# An antibody Fv against a MarR-type helix-turn-helix protein

The target is an HTH marR-type domain-containing protein from Actinomycetes, possibly a single domain of it.

Target, whose residues carry no prefix: MSQGETVGPLDLSVGYMLKRAATALRTAMDTALRPLDLTVPQYSCLEVLSQRPGLSNAELARAVFVTRQSMNLVLRGLQDRGLVTRPTTAPQGRALPSTLTPAGRERLRAASGIVRTVEDRMLAPFSAAQRGRLLHDLAACTDALSE

Starting Fv, numbered sequentially along its heavy (H:) and light (L:) chains: VH: EVKLEESGGGLVQPGGSMKLSCAASGFTIRGLRMDWVRQSPEKGLEWVAEIGELYGFPAIHYAESVKGRFTVSRDDSKSSVYLQMNSLRAEDTGIYYCSGLLVAYWGQGTLVTVSA VL: QVVLTQSPGIMSASPGEKVTITCSASSSIFDVYWFQQKPGTSPKLWIYSTSKLDSGVPARFRGSGSGTSYSLTISRMEAEDAATYYCQQQSFPPYTFGGGTKLEIK

Predicted complex (target, then binder):
């Protein structure tokens, strides 16, 4: 196949640099959340449940960008720590939704503060106007690929 | 050039209804949070509502003073957000702004006067 | 709901004076935003993330604070700094504003 040729300089590829930035953000978030004994998927799950209580496992998995199997492990881990509850009974033929406990809401509050600090650190080189433009440009990229 | 422009304000009697619009140009609002903020001489700036998206779901919140009476909505194809205001009261009088892009951009505002 | 209380509500300062405006939150928040507004204009973002000056804001302005206590400081008052200043929190909806501080030049 390809013999020493490349698709071009990767440092000029917006897509490659976007992947690099997203990976760096994930790594920084994982590190910052470690004192709270949370992974990024666990944090994201708490955040989604706080905004949309009653989502199914499948809906949560889609929202957090993980498989249903991974989401079940995430939810079990959170439940074992008393951060979410899962009802023990269900209406016939329907999955039971998870909800945050008071401890879960408190942990989410602490984690949200940490996540905000990581984002501020990533954006430290930028003014408010530059941050707004970056947000707009990333949304425009997403929109362009959706159609 | 990023621009936000509010419209739809005017005079309305207490108990009446009014719908405000905010048109965005120079950027797409799809997936982005937009806010309504109002201002009166008595209260200064008061946040009213947000409409955005979190993890693919609508993220909509209201100030307690307007909850149940105001409804925020959006039409991303028209780059517009709306504020439907029902059961209007004298204390709803003020200049209504929309803001976006991390509150870095504000429109010029549209005046709403609720008076008998 | 987090209530933001600004102090003072109104104040005057001579050119060259140090000015401090406070913003107290009823419960802990992550940061505050400060807005400057002059009569007849829309609010302008002035300070974001507690301490970061927006583009074009003079270096004599400083934002600081954490938890429930935040402030905006002008090291040396200038006539163009006369305006109304508002703080806002965006940590938890509803995203409340403070009541404002009207700063006048003597």
């Amino acid at each position: 196949m390809s013999q020493g040729e490349t698709v071009g300089p990767l440092d000029l590829s917006v897509g490659y640099m976007l992947k690099r930035a997203a990976t760096a953000l994930r790594t920084a978030m994982d590190t910052a959340l470690r004192p709270l004994d949370l992974t990024v998927p666990q944090y994201s799950c708490l955040e989604v449940l706080s905004q949309r209580p009653g989502l199914s496992n499948a809906e949560l998995a889609r929202a957090v960008f993980v498989t249903r199997q991974s989401m079940n492990l995430v939810l079990r881990g959170l439940q074992d720590r008393g951060l979410v509850t899962r009802p023990t009974t269900a209406p016939q033929g329907r999955a039971l939704p998870s909800t945050l406990t008071p401890a879960g809401r408190e942990r989410l509050r602490a984690a949200s503060g940490i996540v905000r600090t990581v984002e501020d650190r990533m954006l430290a080189p930028f003014s408010a106007a530059q941050r707004g433009r970056l947000l707009h440009d990333l949304a425009a990229c997403t929109d362009a690929l959706s159609e | 050039e990023v621009k936000l422009e509010e419209s739809g304000g005017g005079l309305v009697q207490p108990g009446g209804s009014m719908k405000l619009s905010c048109a965005a140009s120079g950027f797409t609002i799809r997936g982005l949070r937009m806010d309504w903020v109002r201002q009166s001489p008595e209260k200064g700036l008061e946040w009213v509502a947000e409409i955005g998206e979190l993890y693919g779901f609508p993220a909509i919140h209201y100030a307690e003073s307007v909850k149940g009476r105001f409804t925020v909505s959006r039409d991303d194809s028209k780059s517009s957000v709306y504020l439907q205001m029902n059961s209007l009261r004298a204390e709803d009088t003020g200049i209504y702004y929309c803001s976006g892009l991390l509150v870095a951009y504000w429109g010029q505002g549209t005046l709403v006067t609720v008076s008998a | 709901q987090v209530v933001l209380t600004q102090s003072p509500g109104i104040m005057s300062a001579s050119p060259g004076e140090k000015v401090t405006i406070t913003c107290s939150a009823s419960s802990s928040i992550f940061d505050v935003y400060w807005f400057q507004q002059k009569p007849g204009t829309s609010p302008k973002l002035w300070i974001y993330s507690t301490s970061k000056l927006d583009s074009g804001v003079p270096a004599r302005f400083r934002g600081s604070g954490s938890g429930t206590s935040y402030s905006l400081t002008i090291s040396r008052m200038e006539a163009e700094d006369a305006a109304t200043y508002y703080c806002q929190q965006q940590s938890f909806p509803p995203y409340t504003f403070g009541g404002g501080t009207k700063l006048e030049i003597k």

All structures and effects on binding described here are computed predictions rather than measurements.

## The heavy-chain loops and CDR-L2

The first variant combines G to R at position H:31, in CDR-H1, with Y to N at position H:55, in CDR-H2. The glycine has no stable contact, while the tyrosine hydrogen-bonds to S44 and lies against E47, V48 and A63. With both substitutions, the target is predicted to be held more tightly, and this variant becomes the baseline.

H:R31 forms a salt bridge with D143, hydrogen-bonds to S146 and rests on T142. H:N55 bonds to the R62 backbone and meets F65. Nearby, H:F57 trades R52 for E59 and R62, and H:L54 loses its packing with Q51. The new charge pair is a plausible benefit, but neither substitution is tested alone.

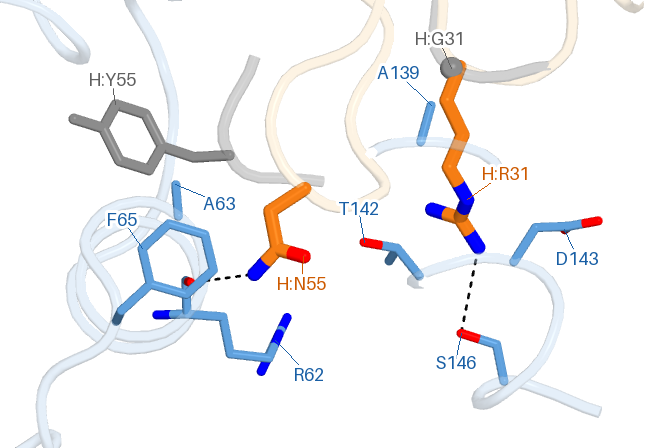
H:Y55N and H:G31R near R62, F65, D143 and S146, with the old binder overlaid on the new pose; old side chains are gray, new ones orange and target residues blue. Each close-up shows one of several predicted models, with close polar atoms joined by dashes; the text follows the consensus of the predictions, so the two can differ.

Next comes D to N at position L:54, a CDR-L2 residue that only grazes A128. Predicted binding is about unchanged, so the baseline stays. The asparagine is just as peripheral, which suggests that charge matters little here.

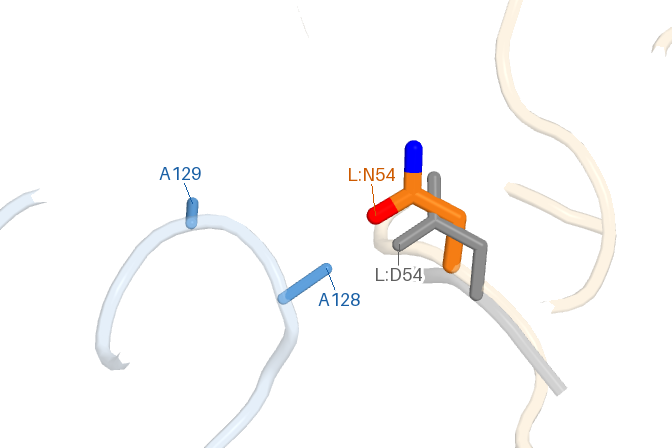
L:D54N beside A128 and A129.

L to I at position H:101, in CDR-H3, is paired with K to M at position L:52, in CDR-L2. The leucine packs against G132, and the lysine sits near the like-charged R131. Versus the baseline, the pair is predicted to bind far worse. No reliable pose emerges, so contacts cannot explain the result. Any relief of charge repulsion is apparently outweighed.

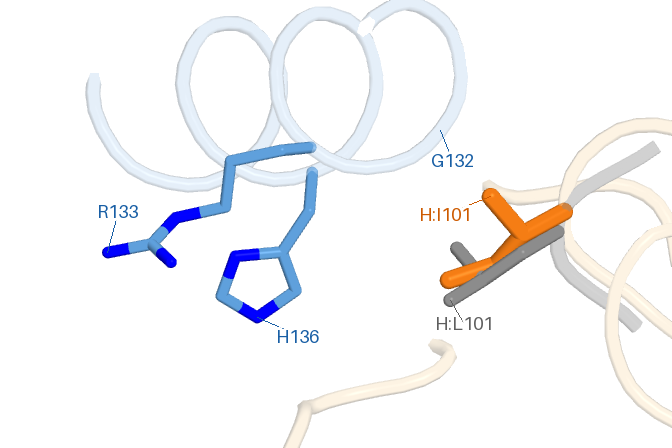
H:L101I near G132, R133 and H136.

Another variant has R to Q at position H:31, L to I at position H:32 and D to G at position L:31, in CDR-L1. H:R31 engages T142, D143 and S146, and H:L32 covers L135, H136 and A139. L:D31 pairs with R116, though it also lies near the acidic D120. Modelled engagement of the target falls sharply. The pose is uncertain; removing two salt bridges is a likely cost, inseparable here from reshaping the leucine.

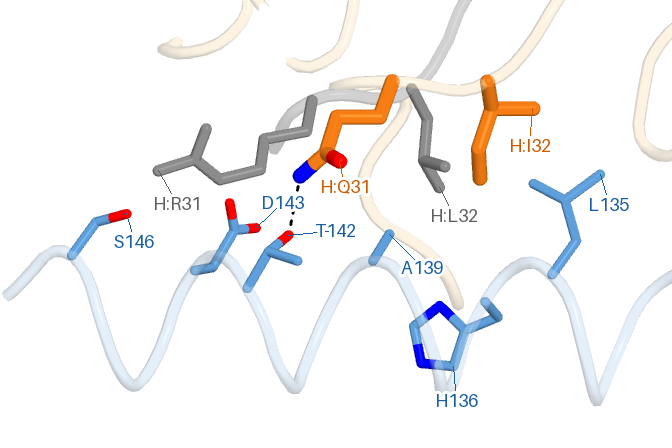
H:R31Q and H:L32I near L135, H136, A139 and D143.

A to V at position H:104 alters a CDR-H3 residue with no lasting target contact. Once it is adopted, the target is expected to be held more tightly, and the baseline now includes it. Valine reaches A128 and A129. Its two extra methyl groups probably fill space beside these small helical side chains, adding nonpolar contact. As the only substitution, it earns the credit.

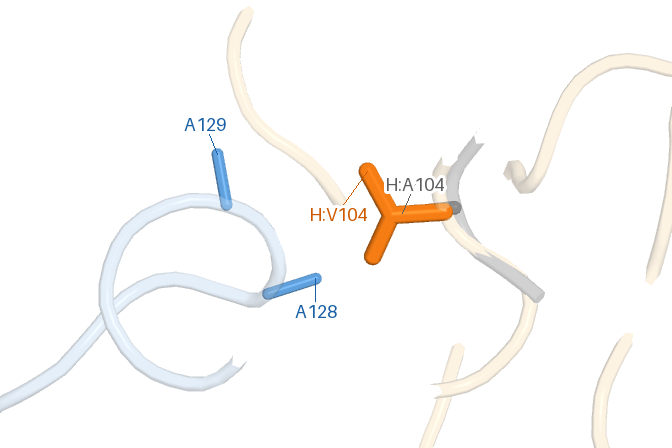
H:A104V beside A128 and A129.

## CDR-H2 and the light-chain contacts

F to K at position H:57 accompanies F to Q at position L:30. The first ring lies against E59, R62 and A63, and the second against S112, G113 and R116. Relative to the baseline, predicted binding deteriorates greatly. The variant cannot be placed with confidence. Flexible polar side chains may be poor replacements for flat rings on these helical surfaces, although either substitution could be responsible.

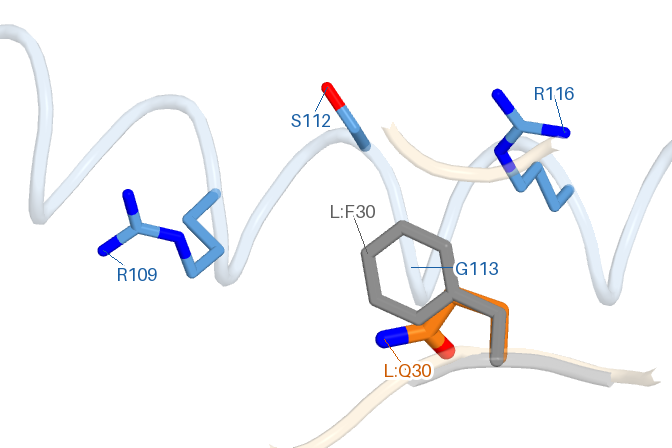
L:F30Q near R109, S112, G113 and R116.

T to S at position H:28 and L to I at position H:54 are then combined with D to N at position L:54. The threonine packs against H136 and bonds to it through its backbone. H:L54 skims V48, Q51, R52 and A63, and L:D54 skims A128. This variant is predicted to bind better than the baseline, and all three substitutions are carried forward.

H:S28 keeps the backbone bond without the packing, the other two remain marginal, and L:Y48 loses contact with S127. These contacts do not explain the gain. L:D54N was neutral alone, which points tentatively to the heavy-chain changes or to the combination.

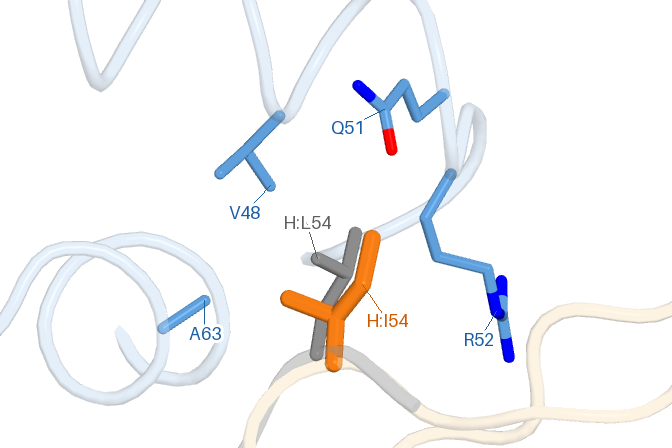
H:L54I near V48, Q51, R52 and A63.

The next variant carries R to K at position H:30, N to W at position H:55 and N to V at position L:54. H:R30 forms a salt bridge with D143, H:N55 engages the R62 backbone and F65, and L:N54 brushes A128. Computed engagement of the target wanes markedly.

Lysine still touches D143 but forms no salt bridge, and H:R31 loses its bond to S146. Tryptophan leaves R62 and F65 for E47, V48 and A63, much where the original tyrosine lay, while valine stays peripheral. The lost polar bonds probably matter more than the added bulk.

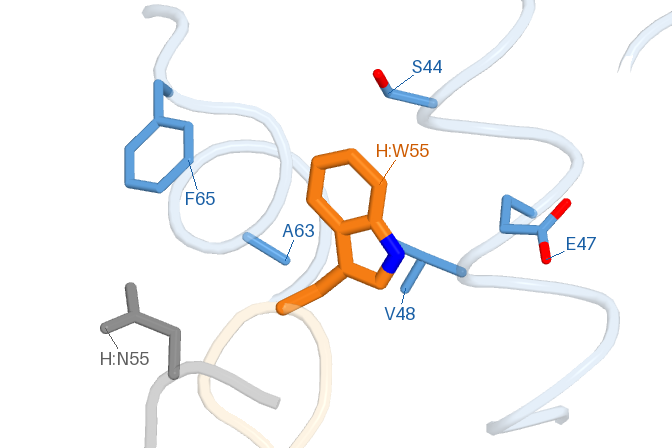
H:N55W near E47, V48, A63 and F65, with the old binder overlaid on the new pose.

R to W at position H:31 comes with F to Y at position L:30. The arginine contacts T142, D143 and S146, and the phenylalanine covers S112, G113 and R116. Should both be adopted, the predicted hold on the target is far weaker.

Tyrosine keeps the ring contacts and adds a hydrogen bond to the R109 backbone. Tryptophan lies on A139 and T142 but gives up both polar interactions. H:S28 and H:L32 lose contacts with H136, and H:I54 gains V48 and A63 as H:F57 leaves A63. Disruption around CDR-H1 seems the likelier cause, though it is not isolated.

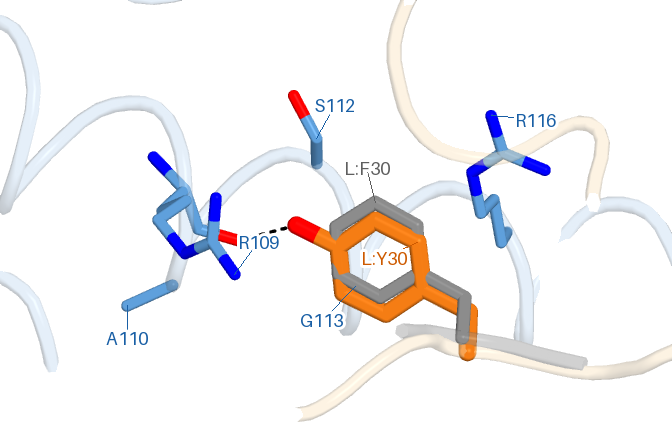
L:F30Y near R109, S112, G113 and R116.

## Around the helix from A128 to D143

L to I at position H:32 is now joined by L to P at position H:102. Between them, these leucines cover R131, G132, L135, H136 and A139. Predicted binding declines steeply from the baseline. Both replacements make only glancing contact, and the backbone bond from L:S28 to R109 disappears. Isoleucine branches closer to the backbone, while proline is shorter and constrains the loop, so probably neither reproduces leucine's reach.

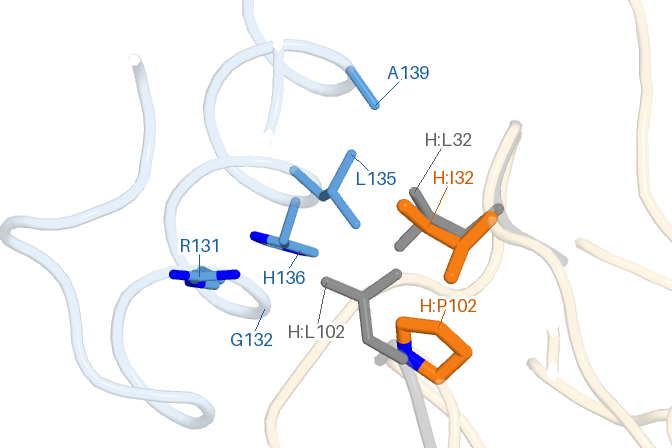
H:L32I and H:L102P near R131, G132, L135, H136 and A139.

A further variant has L to A at position H:101, V to A at position H:104 and N to Q at position L:54. The leucine rests on G132 and the valine on A128, which the asparagine scarcely reaches. Against the baseline, it is expected to bind much worse. No dependable pose is obtained. Reversing the earlier gain at H:104 probably contributes, and shortening H:101 may leave a gap.

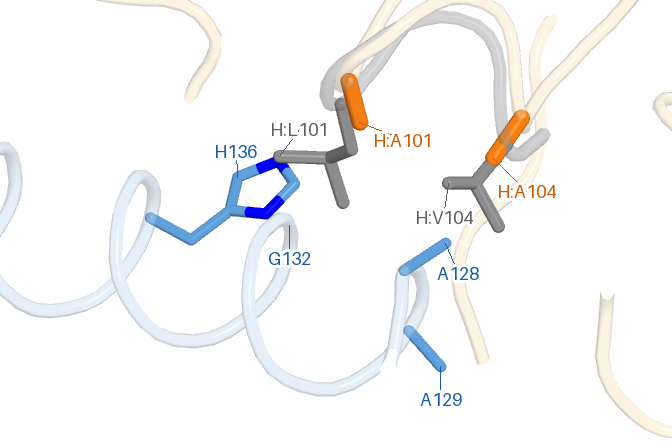
H:L101A and H:V104A near A128, A129, G132 and H136.

F to N at position H:27 is paired with F to Q at position L:92, in CDR-L3. These rings pack against H136 and R109, respectively. Modelled engagement of the target drops substantially. Asparagine still meets H136, but glutamine finds no stable partner, and the bonds from H:R31 to S146 and L:S28 to R109 vanish. Small amides presumably offer histidine and arginine less surface than rings do.

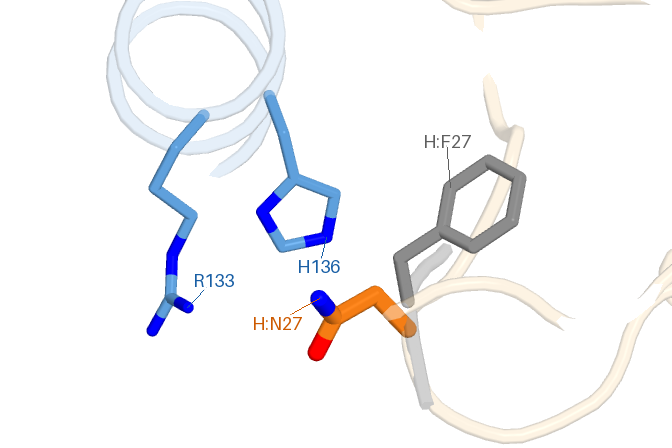
H:F27N beside R133 and H136.

## Ring contacts and the CDR-H3 surface

F to S at position H:57, Y to S at framework position L:48 and S to N at position L:91 are made together. H:F57 spans L55, E59, R62 and A63. L:Y48 hydrogen-bonds to the backbone of F126 and A128 and packs against A128 and R131, whereas L:S91 hardly meets R116. With these in place, the target is predicted to be held far more weakly.

Both new serines make only faint contact, and the asparagine adds nothing evident. Serine retains a hydroxyl at L:48 but is probably too short to deliver it to the target backbone.

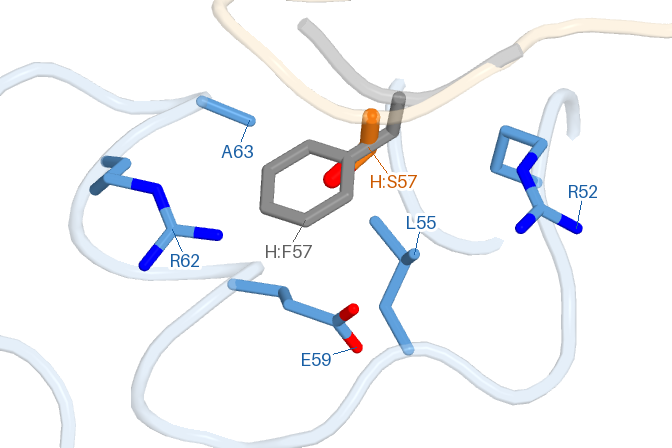
H:F57S near L55, E59, R62 and A63.

L to R at position H:101 replaces the leucine lying on G132. Relative to the baseline, predicted binding deteriorates severely. Arginine makes no consistent contact, and a new one between H:I54 and V48 does not compensate. Glycine leaves the helix surface exposed, and leucine appears to have the size and shape to cover it. That fits the isoleucine and alanine variants too, although only arginine is tested alone.

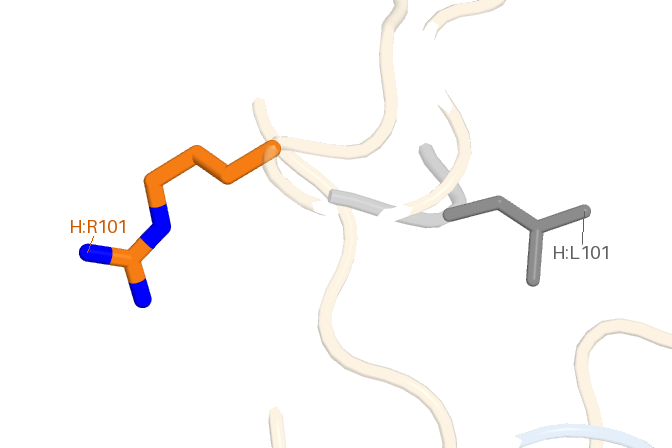
H:L101R with the old binder overlaid on the new pose and no target residue close enough to draw.

## What the target asks of a binder

The best design carries H:T28S, H:G31R, H:L54I, H:Y55N, H:A104V and L:D54N. It is predicted to bind far better than the starting Fv, with moderate confidence in the modelled interface.

Its sequence is: VH: EVKLEESGGGLVQPGGSMKLSCAASGFSIRRLRMDWVRQSPEKGLEWVAEIGEINGFPAIHYAESVKGRFTVSRDDSKSSVYLQMNSLRAEDTGIYYCSGLLVVYWGQGTLVTVSA VL: QVVLTQSPGIMSASPGEKVTITCSASSSIFDVYWFQQKPGTSPKLWIYSTSKLNSGVPARFRGSGSGTSYSLTISRMEAEDAATYYCQQQSFPPYTFGGGTKLEIK

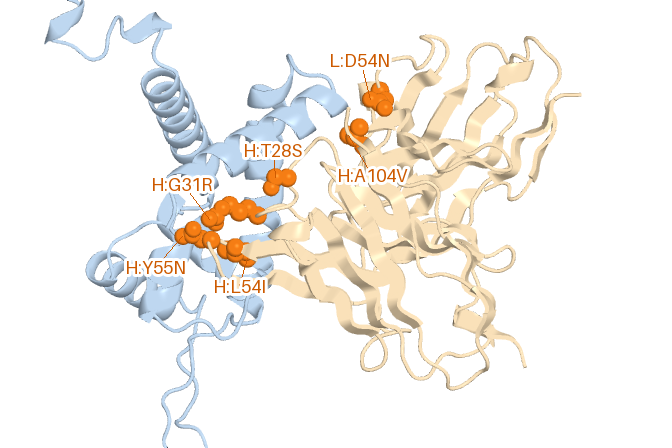
The whole final complex, with the target pale blue, the binder pale orange and side chains that differ from the start as orange spheres.

The predictions favor close-fitting aliphatic side chains along the stretch from A128 to A139: valine at H:104 and leucines at H:32, H:101 and H:102. Only H:104 and H:101 are supported by single substitutions; the other preferences are inferred from combined changes and contacts.

They also favor arginines at H:30 and H:31 facing D143, aspartate at L:31 facing R116, and asparagine at H:55 bonding to the R62 backbone. Aromatic rings suit H:27, H:57, L:30, L:48 and L:92, each lying against a histidine or arginine of the target. L:54 accepts aspartate or asparagine.

The changes to avoid, by these predictions, are placing arginine at H:101, shortening or reshaping the contact leucines, replacing rings with nonaromatic polar side chains, and trading salt bridges or hydrogen bonds for bulk.